User: The target is a LytTR family transcriptional regulator from the Chryseobacterium group, possibly just one domain of it, and the binder is a nanobody.

Target sequence: MINHEDIKLNLDEIFRINTMKDYIIIYTVTRKLIVHQTMKSIMEKINLENFIRVHNSHIISLNHLQSVGKNSIVVANERIPVSEKYKAFLTEFIDRFK

Starting nanobody: QVQLVESGGGLVQSGDSLRLSCTASGRNLVNFAMGWYRQAPGKRRELVADIYNEDLINYADSVKGRFTISRDNTKDTVYLQMNSLKPEDTAVYYCNARDLLDAGDYWGKGTQVTVSS

Predicted complex (target, then binder):
């Protein structure tokens, strides 16, 4: 649950989190939330269970992961780039845990 | 920033059981894939088992049916229950934690398991 100005958020609804300099953008199936906190600060308040980083600025939900391609993934019908730095990490995880 | 401490190793007889524990300090484990690796003298370190959650567990073929990995996030601890131990299970067992949110990789110092015939 993320508490942002009296808004309660179910973590199961989140499919993607983007990081920005001064804040993060949380994408849910119903809405987009902009939170003026760092990712580190948010992670101290909530557990991001079932999430994996695929880009320096992108964290996605494993529960909403639909497909894995060579340079991108599909999460909740959105194509998200996977940076070169994270390709091996993601591939290893998927291969080991299917 | 994450420290892993293994415990539970020792000298046992063939057919005995041991339970290894790995406790994390510094951060909780909910965002981590946890694993046990082992290295026998003169051999490469090999995966024994890893776990992300109750539904995502993987075992090496050589230990399937004998070893069980589990985790208790309330204690920041991962367990390896090793049943029906064989001399070929003799190795240093290492705990591994991989942070899915920053691709961080952390290792414990290892605990010795020796199985005599």
């Amino acid at each position: 649950m993320i508490n942002h100005e009296d808004i309660k958020l179910n973590l199961d609804e989140i499919f993607r989190i983007n990081t920005m300099k001064d804040y993060i953008i949380i994408y849910t199936v119903t809405r987009k939330l902009i939170v003026h906190q760092t990712m580190k600060s948010i992670m101290e308040k909530i557990n991001l269970e079932n999430f994996i980083r695929v880009h320096n600025s992108h964290i996605i939900s494993l529960n909403h992961l639909q497909s894995v391609g060579k340079n991108s993934i599909v999460v909740a019908n959105e194509r998200i780039p996977v940076s070169e730095k994270y390709k091996a990490f993601l591939t290893e995880f998927i291969d080991r845990f299917k | 920033q994450v420290q892993l401490v293994e415990s539970g190793g020792g000298l046992v007889q063939s057919g005995d059981s041991l339970r290894l524990s790995c406790t994390a300090s510094g951060r909780n484990l909910v965002n981590f894939a946890m694993g046990w690796y082992r290295q026998a003298p003169g051999k490469r370190r090999e995966l024994v088992a890893d776990i992300y959650n109750e539904d995502l567990i993987n075992y090496a073929d050589s230990v399937k049916g004998r070893f069980t990995i589990s985790r208790d996030n309330t204690k920041d601890t991962v367990y390896l229950q090793m049943n029906s131990l064989k001399p070929e299970d003799t190795a240093v067992y290492y705990c591994n934690a991989r942070d899915l949110l920053d691709a961080g990789d952390y290792w414990g110092k290892g605990t010795q398991v020796t199985v005599s015939s």

What does the site look like?

Model: It combines target helix residues M43, L62, Y86, F89, E92, F93, R96 and F97, strand residues F51, I52, R53 and I59, and a loop from N47 to N50. Numbering is sequential along each chain, with no antibody scheme. All structures and effects here come from prediction, and real binding may differ.

User: Binder L100, in CDR3, packs against target I52, F89 and F93, and its backbone hydrogen-bonds to that of R53. How would L100M change engagement?

Model: It is predicted to weaken engagement, so the starting design remains the incumbent, the best so far. The mutant has no reliable pose to inspect. Methionine is also hydrophobic, but its flexible, unbranched chain may fit less snugly.

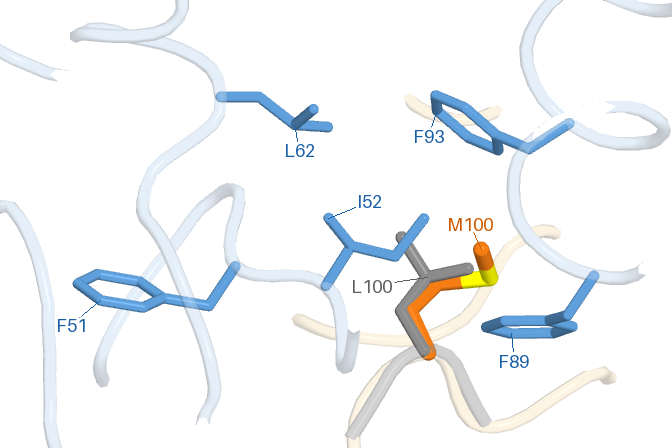
L100M near target I52, F89 and F93, with the old side chain gray, the new one orange and target residues blue. Throughout, dashed lines are the polar contacts of just the one model drawn; a bond that most other predictions lack is treated as absent in the text.

User: Binder D102, also in CDR3, only grazes target R53. Does D102H strengthen predicted binding?

Model: No, predicted binding gets far weaker, and the model cannot place the mutant with confidence. So light a contact explains little, though the negative charge may complement R53 or help shape the loop.

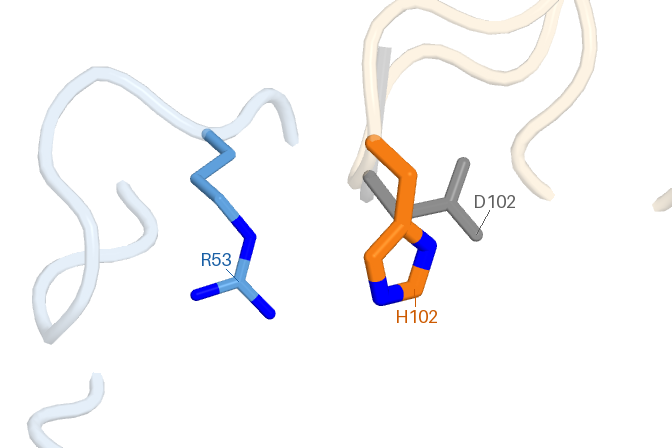
D102H beside target R53.

User: In CDR1, binder N31 brushes target L48 and E49. Is N31L predicted to make this a weaker binder?

Model: Yes, much weaker in the prediction, with no dependable pose. A hydrophobic side chain may be poorly suited to the polar backbone of this target loop.

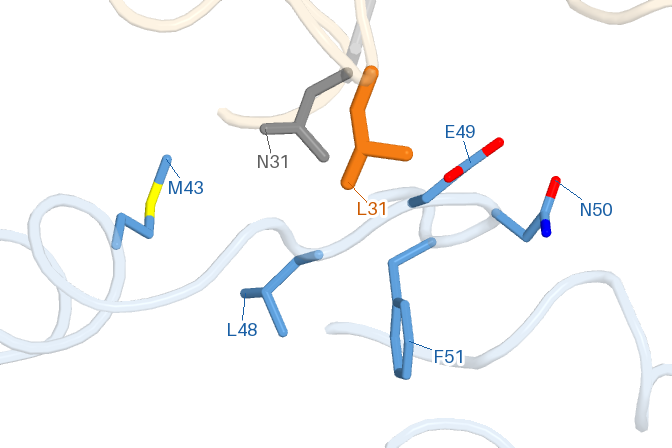
N31L, laid onto the earlier design's pose, near target L48, E49 and N50.

User: Binder L56, in CDR2, rests against target F97. Is L56R a gain or a loss?

Model: A predicted gain, and it becomes the incumbent. R56 still packs against F97, while binder A33 loses its packing there. No new bond explains the gain, but a long, flexible chain may lie well along the ring while its charged tip stays in water.

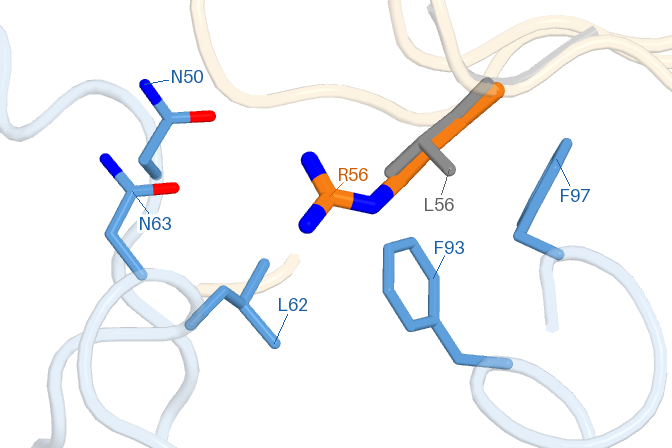
L56R with target F93 and F97.

User: Binder A103, in CDR3, packs against target Y86 and F89. Would one expect A103G to bind less well than the incumbent?

Model: Yes, weaker binding is predicted. Glycine leaves Y86 and hardly reaches F89. Binder N31 gains a hydrogen bond to the target's N50 backbone and A33 regains F97, but binder Y37 loses its hydrogen bond to target R96. Removing the methyl probably costs aromatic packing and loosens the loop.

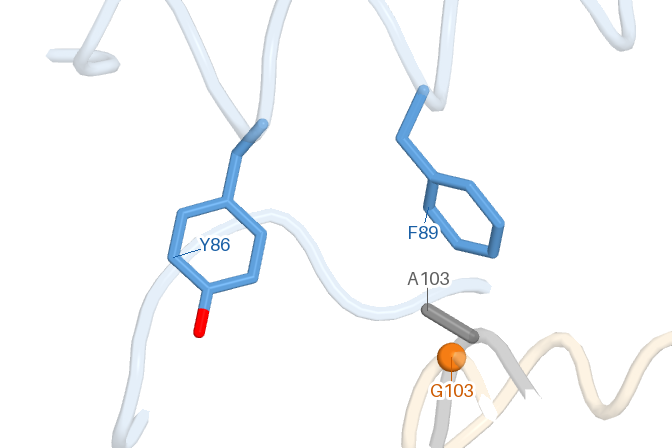
A103G beside target Y86 and F89.

User: Back at binder L100, among target I52, F89 and F93, what would L100F do to engagement?

Model: It greatly weakens predicted engagement, and no trustworthy pose emerges. The ring may be too bulky for a space that leucine fits.

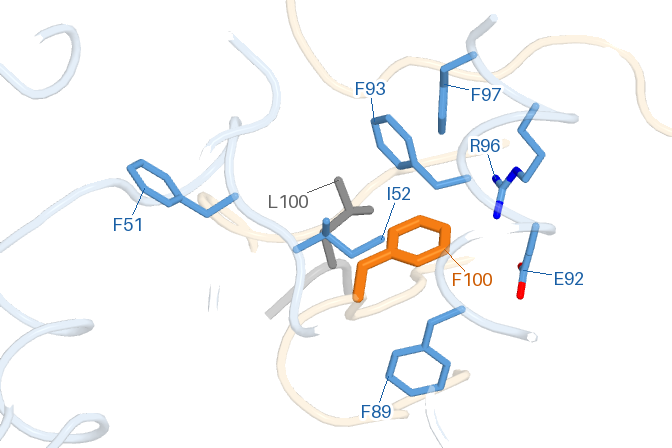
L100F among target I52, F89 and F93.

User: Binder I57, in CDR2, grazes target F97. Binder R98, in CDR3, packs against target F89 and forms a salt bridge with E92, but sits near the like-charged R96. Does I57M+R98N strengthen modelled binding?

Model: No, modelled binding gets weaker. M57 still only grazes F97, while N98 keeps F89 and hydrogen-bonds to R96. Binder A33 regains F97, but framework residues Y37 and L47 lose their contacts with R96. Losing the salt bridge may outweigh relieving the repulsion, though neither substitution is tested alone.

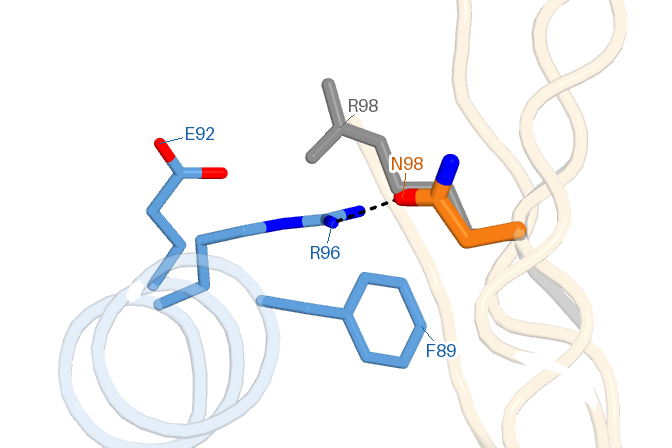
R98N, part of this mutant, with target F89, E92 and R96.

User: Binder L101, in CDR3, packs against target M43, L48, F51 and I59, with a backbone hydrogen bond to R53. Binder A103 meets Y86 and F89. Is L101I+A103L expected to make a weaker binder?

Model: No, predicted binding is about the same, and the incumbent stays. I101 keeps F51, I59 and the hydrogen bond but loses M43 and L48, while L103 keeps both rings. Binder A33 picks up target F97, and R56 picks up F93. The substitutions may each be tolerated, or may offset each other.

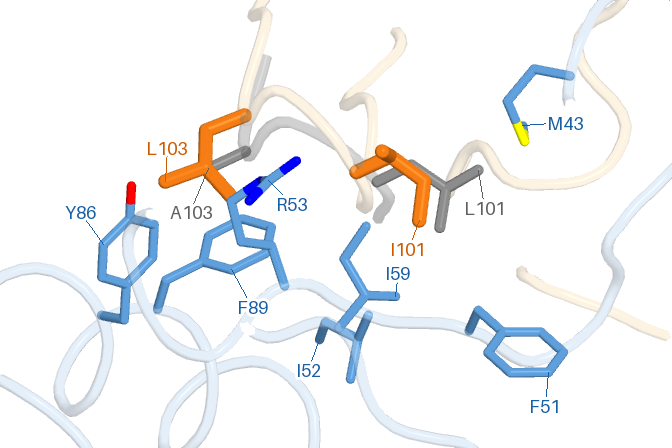
L101I+A103L with target M43, F51, I59, Y86 and F89.

User: In the incumbent, binder N31 hydrogen-bonds to the backbone of target L48 and F51, and binder R56 lies against F97. Is N31S+R56M a gain or a loss?

Model: The model indicates a gain, making this the incumbent. S31 gives up those hydrogen bonds and just brushes L48, while M56 keeps F97, so the contacts do not explain it. Methionine may offer arginine's flexibility without a positive charge near target R96 and K98, but neither substitution can take the credit alone.

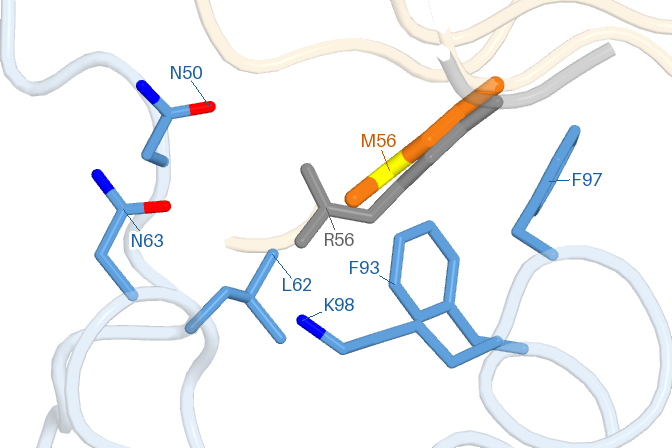
R56M, part of this mutant, near target F93, F97 and K98.

User: Binder Y52, in CDR2, packs against target N50, L62 and F93 and hydrogen-bonds to the N50 backbone. Is Y52M expected to bind less well than the incumbent?

Model: Yes, far weaker binding is predicted, and the pose becomes uncertain. Tyrosine offers a flat ring for packing and a hydroxyl for hydrogen bonding, and methionine probably replaces neither well.

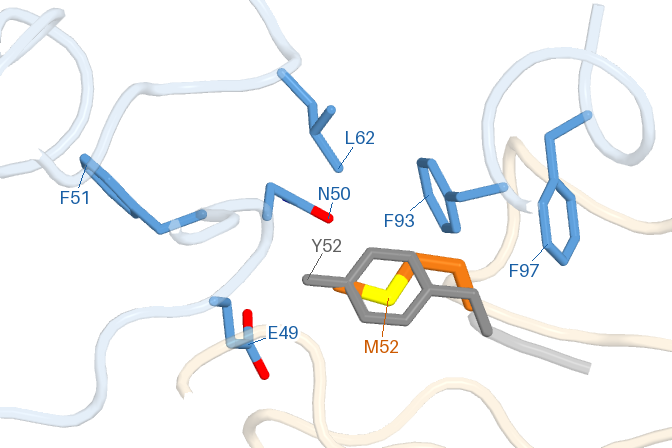
Y52M near target N50, L62 and F93.

User: Binder M56 lies against target F97. How would M56F alter engagement?

Model: It sharply weakens predicted engagement. Yet F56 reaches F93 and R96 as well as F97, binder N53 gains a hydrogen bond to target N50, and binder N58 gains one to the R96 backbone. These contacts do not account for the loss. Perhaps a rigid ring fits awkwardly where flexible chains can adapt.

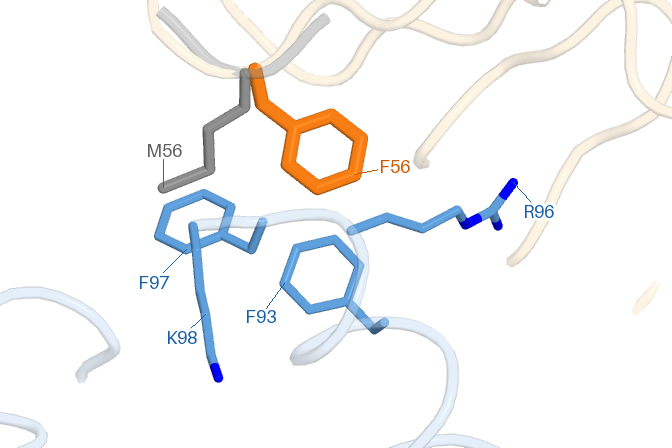
M56F against target F93, R96 and F97.

User: Binder A33, in CDR1, makes only glancing contact with target F97. Does A33W strengthen computed binding?

Model: Yes, it strengthens predicted binding and becomes the incumbent. W33 packs against F89, E92, F93, R96 and F97, although binder V30 loses target E49 and Y37 loses its hydrogen bond to R96. The broad indole probably fills space that alanine leaves empty along this aromatic helix face.

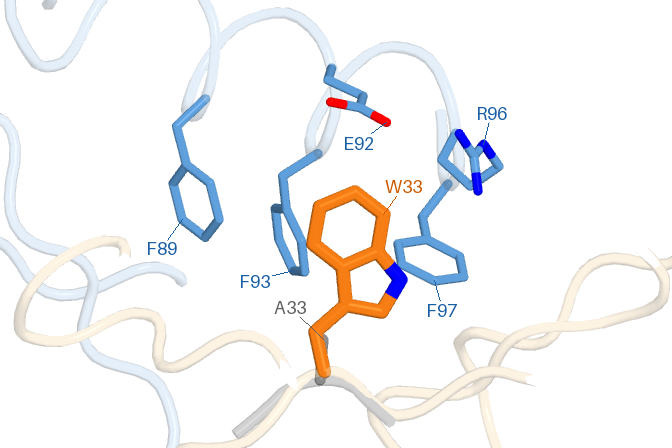
A33W against target F89, E92, F93, R96 and F97.

User: With binder W33 spanning that face from F89 to F97, is W33V predicted to make a weaker binder?

Model: Yes, far weaker by prediction. V33 retains only F93 and F97. As with alanine, a small hydrophobic side chain seems unable to cover the surface.

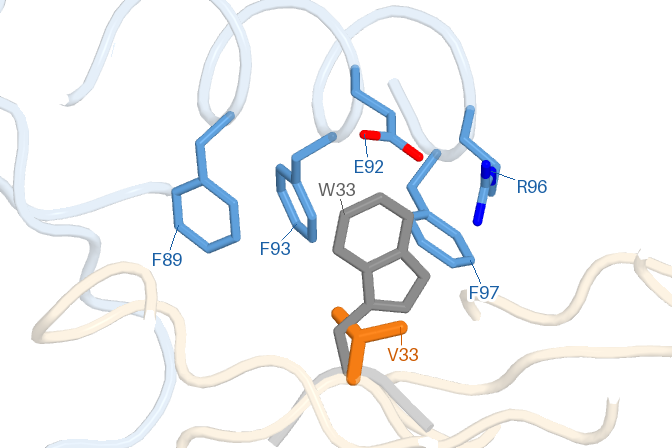
W33V with target F89, E92, F93, R96 and F97.

User: Binder I57 just grazes target F97. Is I57V a gain or a loss?

Model: Seemingly neither: the prediction is a wash, and the incumbent stays. V57 grazes F97 too, so the lost methyl probably contributes little.

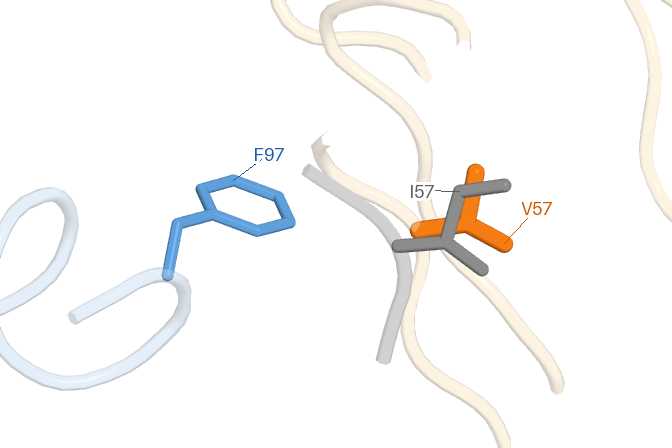
I57V near target F97.

User: At that same light contact with F97, would one expect I57L to bind less well than the incumbent?

Model: No, comparable binding is expected, and I57 is kept. L57 still hardly meets F97. Binder N58 gains a hydrogen bond to the target's R96 backbone, and binder R98 no longer sits close to R96, without net benefit. Position 57 appears too peripheral for branching to matter.

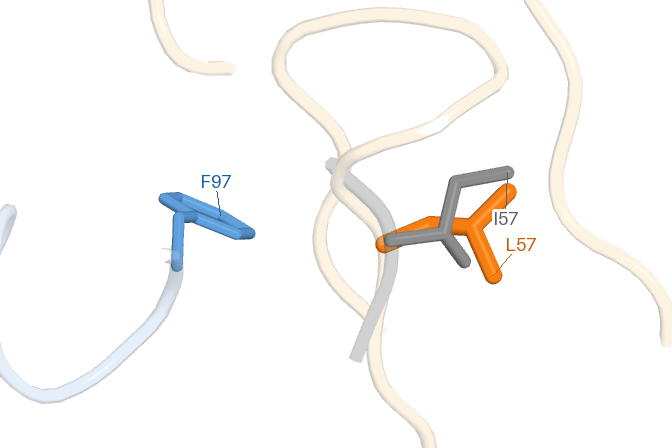
I57L near target F97.

User: Binder L100 still packs against target I52, F89 and F93, with its backbone bonded to R53. How would L100I change engagement?

Model: It is predicted to weaken engagement greatly. I100 keeps those contacts and adds F51, while binder Y52 loses target L62, which hardly explains so large a drop. Branching next to the backbone may strain the fit. Together with methionine and phenylalanine, this suggests a position selective for leucine's shape.

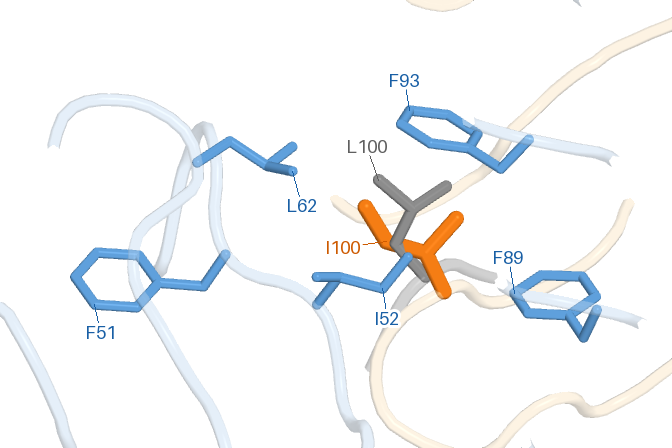
L100I among target F51, I52, L62, F89 and F93.

User: Which design is best overall?

Model: The one carrying N31S+A33W+L56M, with position 56 reached by way of arginine. It is predicted to bind far better than the start, with a confidently modelled interface.

Final nanobody: QVQLVESGGGLVQSGDSLRLSCTASGRNLVSFWMGWYRQAPGKRRELVADIYNEDMINYADSVKGRFTISRDNTKDTVYLQMNSLKPEDTAVYYCNARDLLDAGDYWGKGTQVTVSS

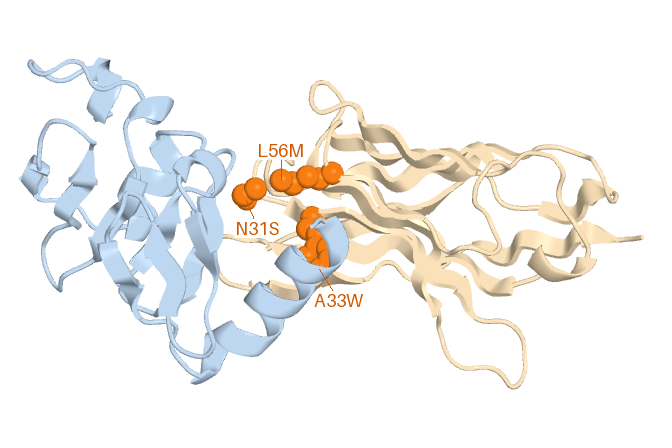
The final complex, with the target pale blue, the binder pale orange and side chains that differ from the start as orange spheres.

User: What does this target want from a binder?

Model: The predictions favor well-fitted hydrophobic packing with a few polar anchors. On the binder, that means tryptophan at 33 across the target's F89 to F97 helix face, tyrosine at 52 against N50, L62 and F93, and leucine at 100 between I52, F89 and F93. They favor an aliphatic residue at 101 against F51 and I59, at least a methyl at 103 against Y86 and F89, and a flexible chain such as methionine at 56 beside F97.

The favored design also keeps CDR3's backbone bonds to target R53 and salt bridges from binder D50 to target R96 and binder R98 to target E92, though none is tested in isolation. It retains D102 and a small polar residue at 31, while 57 accepts valine or leucine.

The predictions argue against leucine at 31, small residues at 33, methionine at 52, phenylalanine at 56, histidine at 102, glycine at 103, and methionine, phenylalanine or isoleucine at 100. Extra contacts alone do not reliably improve predicted binding.